# Fitting a helical minibinder to deoxycytidylate deaminase

This site on deoxycytidylate deaminase mixes charged side chains with aromatic rings and exposed backbone. Covering such a surface takes water away from polar groups, so a binder has to offer them new partners while fitting closely against the nonpolar parts. All structures and binding effects here were predicted by computation, and none is an experimental finding.

Target sequence: MTELKRDQAWWDRHFLGVAKAVANASKDPSTKIGAIIVRPDRSEVSQGYNGFPKGIADTAERLNDRDQKLELVIHGEENALLKAHENVSGCTMYVWPLFSCAKCALKIIQSGITRVVSPPATQERWKASYEKAMALYDEAGVAYTFIEGEI

Starting binder: RRRWDLEQRVMASKITVESSRENYEYRAKTSGDPKTLKLLKRILKRKQKKFKKALKAYEKELAQ

Predicted starting complex, target first:
């Protein structure tokens, strides 16, 4: 008799789907980012999406002025880390639809997260940042897994 | 709580061994930079040692 088991790839696709759903809450007019931190036993630690901090008004002027938006926005990865109220060493972060930028990669490394999962890091306009993030993860020993196909 | 912590370490280290092997294969396929591949191979070996240590510690705890 065979126990029904789901492999790591199934769970990675599942949690990347949760990150996609989290992204829907973002008010960013350009790119909506969702992140979730998950323990090795597959229980959830926290979620985050990109947006302005609590207490900073989401005005159309700020959201539609790229310079103001970029000065005020907190990345989904950063919000997931800030909302974690525990040590996240050994956890996996799922991020949708983009891979890590170099600045988020540094914070993810410092947090003790050991693995990042996202869609493939193929968007041309972010290529340099993705390559820097991969190099930082390589040096720090943080693993990254790319999930191909529709989420 | 100690048993739970050790079990989490076993699960985390097993996942990272598998993912680190995937990272080596990905970088070998895409760029093939010898310094990066050497680094990733060293990291994979380190992760494998961590997994063996975590598993041994967990098994010792269960045997008590």
């Amino acid at each position: 008799m065979t126990e029904l088991k789901r492999d790591q790839a199934w769970w990675d696709r599942h949690f990347l789907g949760v990150a996609k759903a989290v992204a829907n809450a973002s008010k960013d007019p350009s790119t909506k980012i969702g992140a979730i931190i998950v323990r090795p036993d597959r229980s959830e630690v926290s979620q985050g999406y990109n947006g302005f901090p609590k207490g900073i008004a989401d005005t159309a002027e700020r959201l539609n002025d790229r310079d103001q938006k970029l000065e005020l926005v907190i990345h989904g990865e950063e919000n997931a880390l800030l909302k974690a109220h525990e040590n996240v060493s050994g956890c996996t972060m799922y991020v949708w639809p983009l891979f890590s930028c170099a600045k988020c990669a540094l914070k993810i490394i410092q947090s003790g997260i050991t693995r990042v999962v996202s869609p493939p890091a193929t968007q041309e306009r972010w290529k340099a940042s993705y390559e820097k993030a991969m190099a930082l993860y390589d040096e720090a020993g943080v693993a990254y897994t790319f999930i191909e196909g529709e989420i | 709580r100690r048993r739970w912590d050790l079990e989490q370490r076993v699960m985390a280290s097993k996942i990272t061994v598998e993912s680190s092997r995937e990272n080596y294969e990905y970088r070998a396929k895409t760029s093939g930079d010898p310094k990066t591949l050497k680094l990733l191979k060293r990291i994979l070996k380190r992760k494998q040692k961590k997994f063996k240590k975590a598993l041994k510690a967990y098994e010792k705890e269960l045997a008590q």

The binder's first helix ran from the target's R39–D41 loop past R115 to the strand carrying Y144 and F146. Its second helix lay against target D138 and G141.

## S20T

Binder S20, on the first helix, only grazed target A143. Built from the starting design, the S20T variant was predicted to be the stronger binder and became the running best.

T20 still only grazed A143, but binder T16 now packed against target T114, and binder K47 against target G141. The extra methyl group may have shifted how the helices sat.

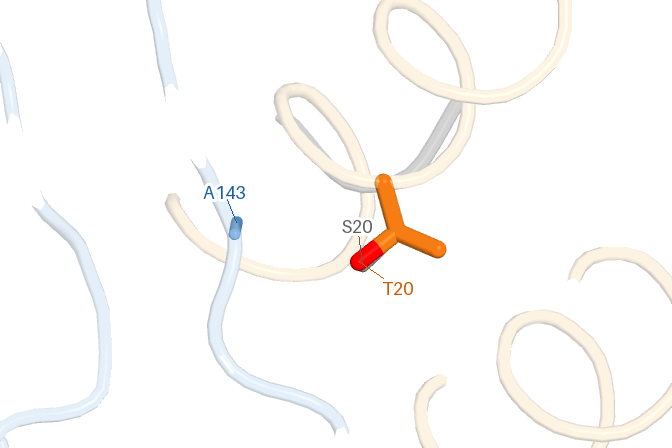
S20T beside target A143, with the old side chain in gray, the new one in orange and target residues in blue. Here and below, any dashes link polar atoms that lie close in one sampled model; some don't hold up in repeat predictions, and the text doesn't count them.

## Y26R

Binder Y26 rested against target F146. Modelled against the target, Y26R showed a large loss in affinity and was set aside.

Arginine merely brushed target Y144 and F146, and neighboring binder R27 lost its salt bridge to target E131. A flexible, charged chain was probably a poor substitute for a flat ring.

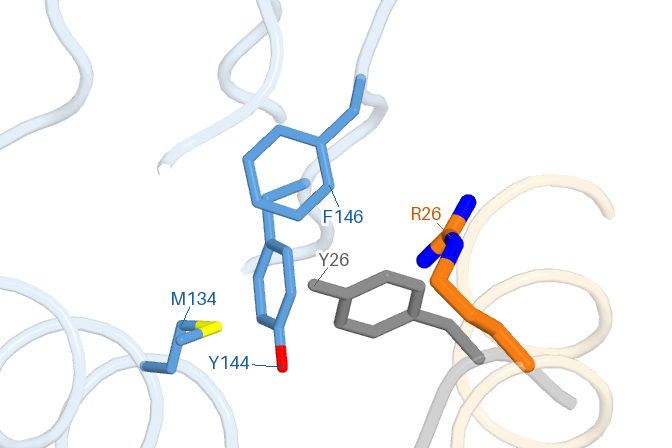
Y26R with target M134, Y144 and F146.

## I43V

On the second helix, binder I43 packed against target G141. With I43V, predicted engagement with the target intensified, making this the running best.

Valine, one carbon smaller, only skimmed target D138 and G141. The contacts do not explain the gain.

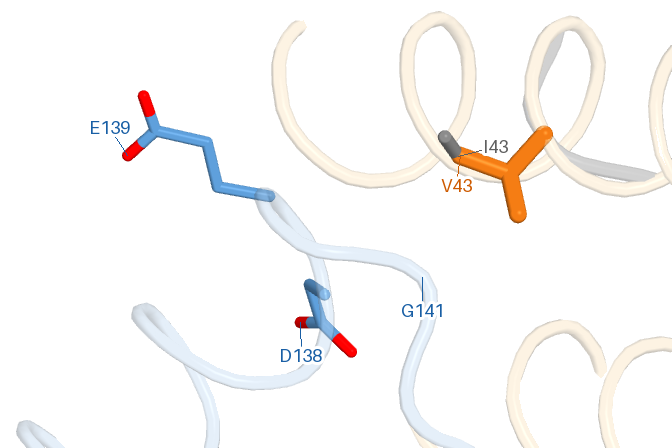
I43V with target D138, E139 and G141.

## M11F, I15T, S19Q and L40K

Binder M11 lay against target P40 and D41, and binder I15 against target Q8 and R115. Binder S19 grazed target R115, A143 and T145, while binder L40 covered target D138. This variant was dropped: it was predicted to bind far worse.

Q19 packed against R115 and K40 formed a salt bridge with D138, but F11 and T15 made no lasting contact. Binder W4 also lost its hold on target R39 and D41. Losses along the first helix may have outweighed the additions, though no single mutation can be blamed.

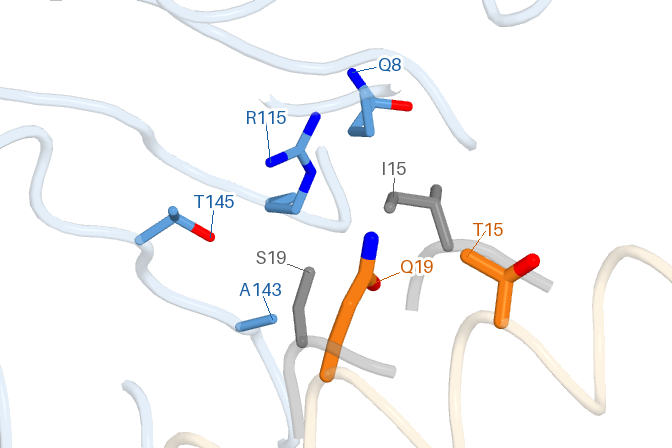
S19Q and I15T with target Q8, R115, A143 and T145.

## E7R, A12G, T16V and S19A

Binder E7 had no steady partner, and A12 packed against target P40 and G90. Binder T16 brushed target T114 and A143, as binder S19 did target R115, A143 and T145. Made from the running best, the variant was the stronger binder in the prediction, and all four mutations were carried forward.

V16 now packed against T114 and A19 against R115. R7 stayed free, G12 only grazed P40, and binder Q8 lost its packing there. Small nonpolar groups at 16 and 19 may suit the carbon-rich parts of threonine and arginine, but neither mutation was tested alone.

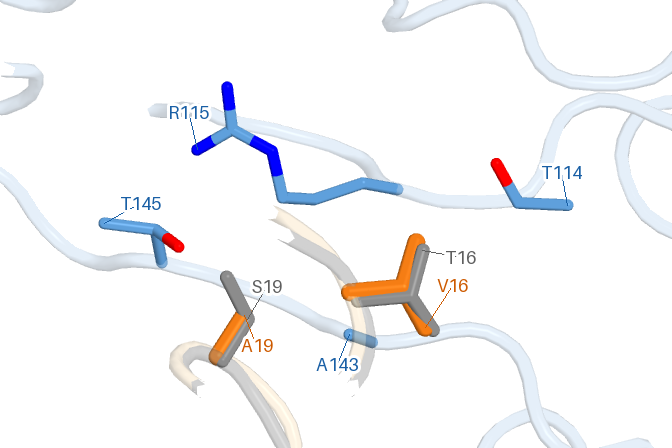
S19A and T16V with target T114, R115, A143 and T145.

## E18D

Binder E18 made no lasting target contact. E18D brought essentially no change in computed affinity and was not kept. The shorter acid preserved the charge and likewise found no partner.

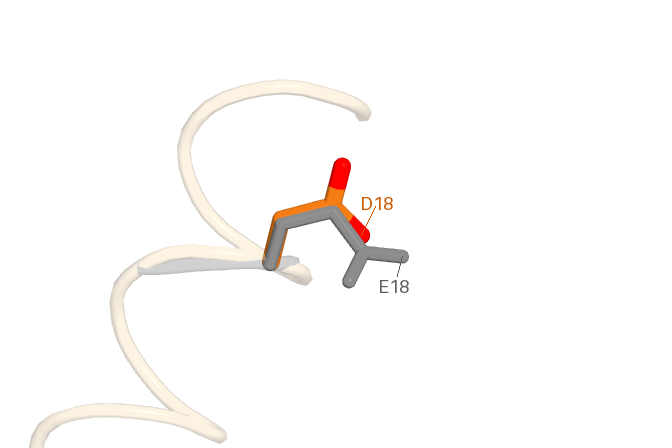
E18D, with no target residue near enough to draw.

## Y24V

Binder Y24 also sat outside the interface. With Y24V, predicted engagement held steady, so the running best stayed. Valine made no stable contact either, suggesting that this ring contributed little to binding.

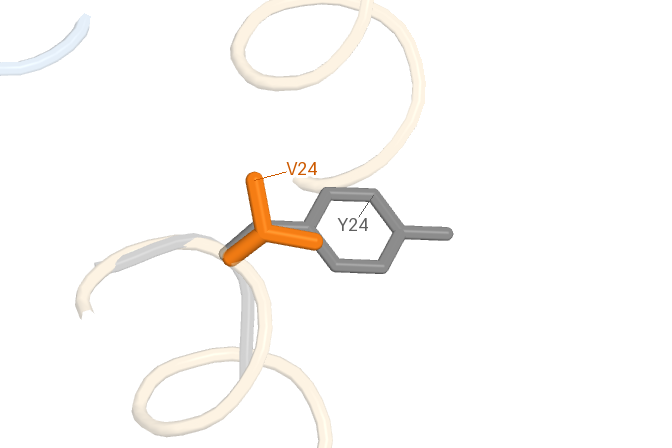
Y24V, with no target residue within drawing range.

## G12Y, I15V, T20S and R27K

Binder G12 and T20 grazed target P40 and A143, respectively, and binder I15 lay against target Q8 and R115. Binder R27 formed salt bridges with target E131 and D138 and a hydrogen bond with target Y144. This design was discarded, with far worse predicted binding.

Y12 packed against P40, while V15 and S20 kept their predecessors' partners. K27 held only D138, and binder W4 and Q8 lost hydrogen bonds to target D41. Lysine probably could not span partners as arginine's broad tip did, although the bulk at 12 or the reversal of S20T may also have mattered.

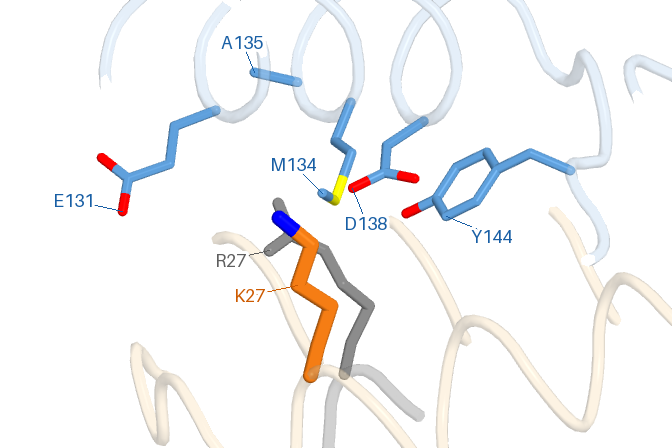
R27K with target E131, D138 and Y144.

## R7V, Q8L, V16W and R27L

Binder R7 was free, while binder Q8 hydrogen-bonded to the side chain and backbone of target D41. Binder V16 touched target T114, and binder R27 linked target E131, D138 and Y144. Against the running best, this variant was predicted to be much the weaker binder and was rejected.

It could not be placed reliably on the target, so its contacts are unknown. Leucine cannot replace the polar bonds at 8 or 27, and tryptophan may have crowded position 16, but these effects cannot be separated.

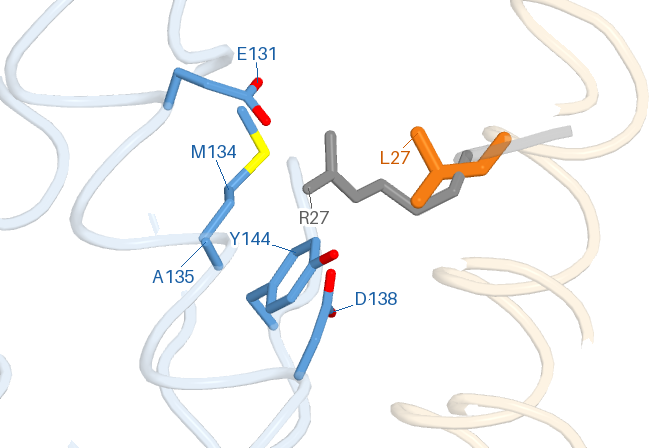
R27L laid onto the earlier design's pose, with target E131, D138 and Y144.

## D5R

Binder D5 had no steady target partner. Assessed against the target, D5R left predicted affinity about the same and was not adopted. Arginine found no partner either, which may be why reversing the charge mattered so little.

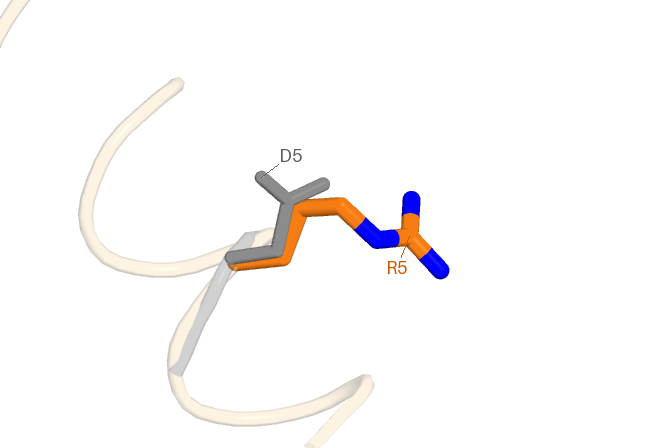
D5R, with no target residue close enough to show.

## I15Q, Y26F, R27H and L39I

Binder I15 touched target Q8 and R115, and binder Y26 touched target F146. Binder R27 bonded to target E131, D138 and Y144, while binder L39 lay across target D138 and E139. The variant's predicted engagement faded sharply, and the running best stood.

Q15 gained a hydrogen bond to target Q8 but left R115. F26 retained F146, I39 kept only D138, and H27 bonded to Y144 without the salt bridges. Losing those charge pairs is a plausible cause, though reduced packing may share the blame.

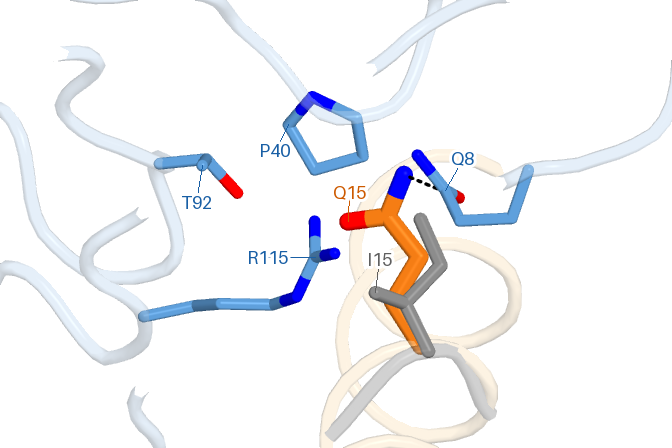
I15Q with target Q8, P40, T92 and R115.

## Q8A, G12L, N23A and K47I

Binder Q8, N23 and K47 hydrogen-bonded to the target backbone at D41, Y144 and G141, respectively, and binder G12 skimmed target P40. This variant was one to drop, as it was expected to bind far worse.

No dependable bound arrangement emerged. The nonpolar replacements could not supply those hydrogen bonds, which may together have aligned the helices. Leucine might also have been too large at 12.

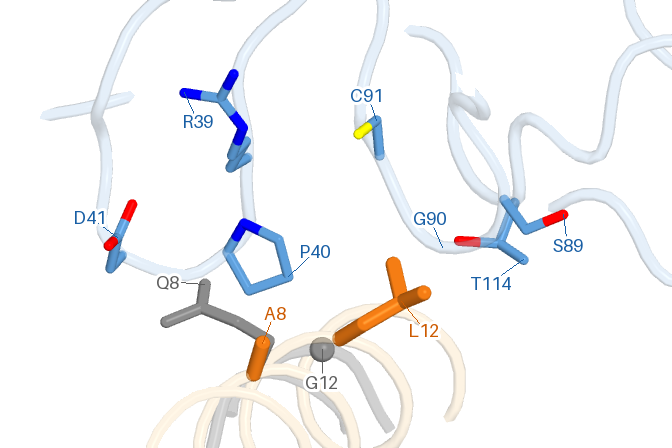
Q8A and G12L laid onto the earlier design's pose, with target R39, P40, D41 and G90.

## R9A

Binder R9 did not steadily touch the target. Derived from the running best, R9A was predicted to be neither stronger nor weaker and was left behind. Alanine made no lasting contact, so the long side chain seemed dispensable for binding.

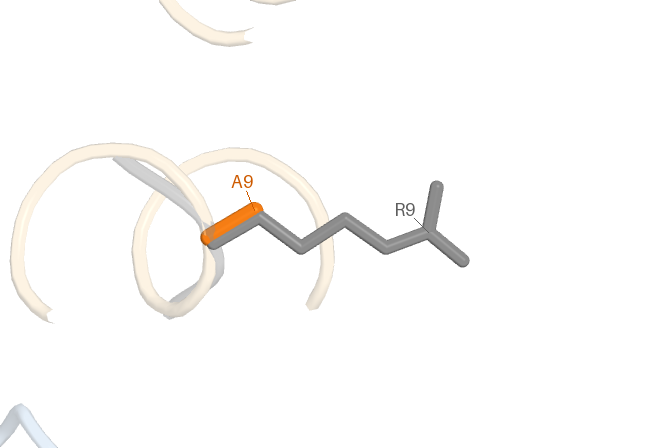
R9A, with no target residue near enough to appear.

## S31T

Binder S31 lay off the interface. S31T gave no appreciable change in modelled affinity and was not retained. Threonine also stayed clear, apparently leaving its extra methyl group nothing on the target to cover.

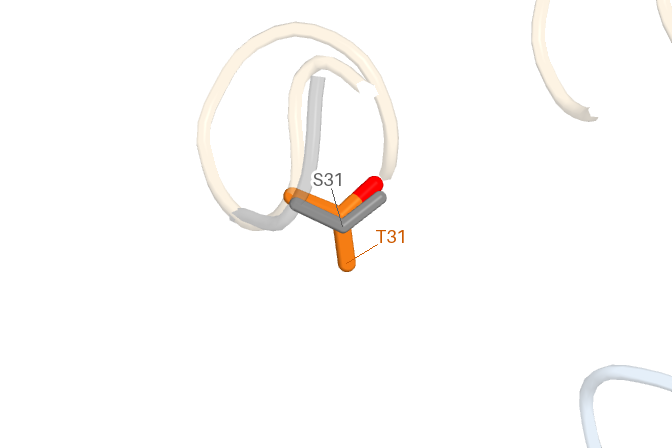
S31T, with no target residue close enough to draw.

## L40D

Binder L40 packed against target D138. With L40D, computed engagement fell steeply, and leucine stayed.

D40 made no stable contact. Binder N23 also lost its hold on target Y144, and binder W4 its hydrogen bond to target D41. Repulsion between the new aspartate and D138, together with lost packing, probably unsettled the wider interface.

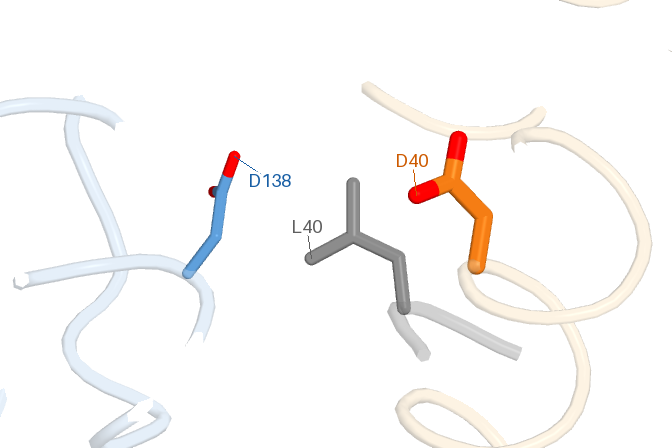
L40D beside target D138.

## R7Q

Binder R7 had no lasting target contact. R7Q offered no predicted gain or loss and was passed over. Glutamine was equally unengaged, suggesting that a positive charge here was not essential to the earlier improvement.

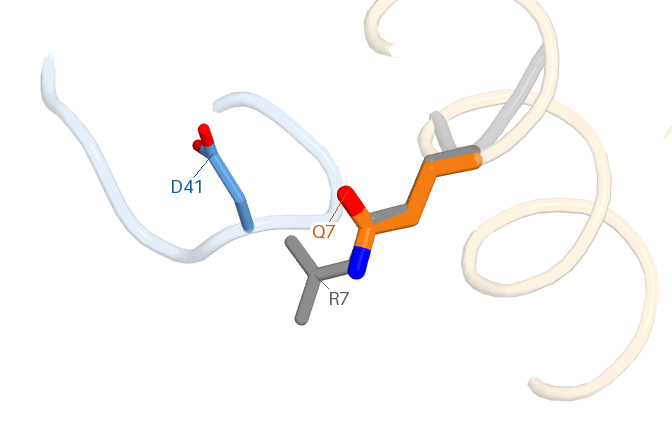
R7Q near target D41.

## Q8N

Binder Q8 packed against target D41 and hydrogen-bonded to its side chain and backbone. Built from the running best, Q8N was predicted to bind about as strongly and did not replace it.

The shorter N8 lost the side-chain bond but kept the backbone bond and packed against target P40 and D41, which may have been enough.

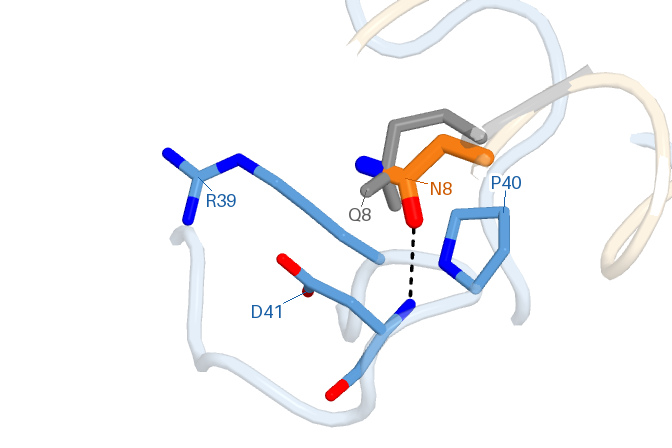
Q8N with target R39, P40 and D41.

## N23Q

Binder N23 rested against target Y144 and bonded to its backbone. N23Q showed little change in computed affinity and was not carried forward.

The longer Q23 still packed against Y144 but hydrogen-bonded to target D138 instead. One polar contact apparently compensated for the other.

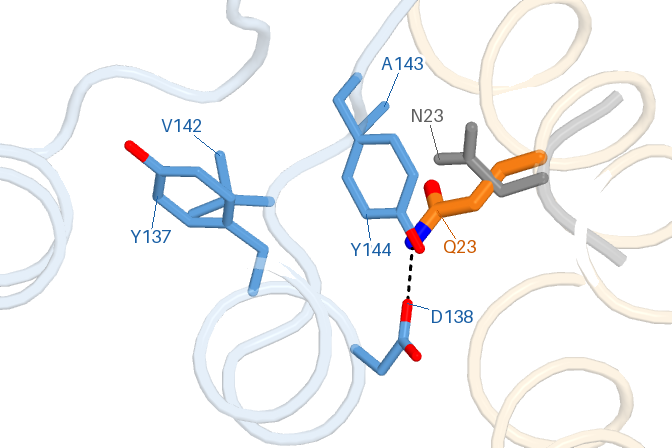
N23Q with target D138, A143 and Y144.

## The best design

The best design overall carried E7R, A12G, T16V, S19A, S20T and I43V. It was predicted to bind far better than the start, with a confidently modelled interface.

Final binder: RRRWDLRQRVMGSKIVVEATRENYEYRAKTSGDPKTLKLLKRVLKRKQKKFKKALKAYEKELAQ

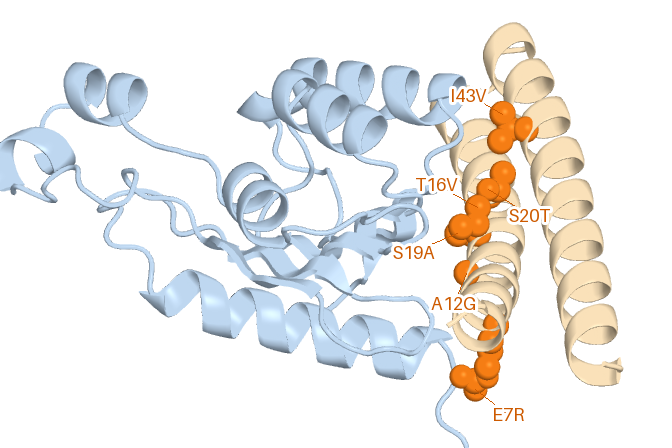
The final complex, with the target in pale blue, the binder in pale orange and side chains that differ from the start as orange spheres.

## What this target wants from a binder

The predictions favored polar anchors spread along the interface. Binder R27 linked target E131, D138 and Y144, and every design replacing it fared far worse, though always with other mutations present. Binder positions 8 and 23 accepted either asparagine or glutamine, facing target D41 and Y144. Binder K47 reached the backbone of target G141.

Around these anchors, the favored designs used close packing: binder W4 and M11 on the target's R39–D41 loop, binder I15 on target Q8 and R115, and an aromatic ring at 26 on target F146. Binder leucines 39 and 40 covered target D138. Threonine at 20 and valine at 43 each improved predicted binding alone, whereas G12, V16 and A19 were favored only as part of a group.

Binder positions 5, 7, 9, 18, 24 and 31 tolerated their single mutations. The predictions argued against an acid at 40 or arginine at 26, and against combinations that removed several polar anchors, stripped packing from 11 and 15, or added bulk at 12 or 16.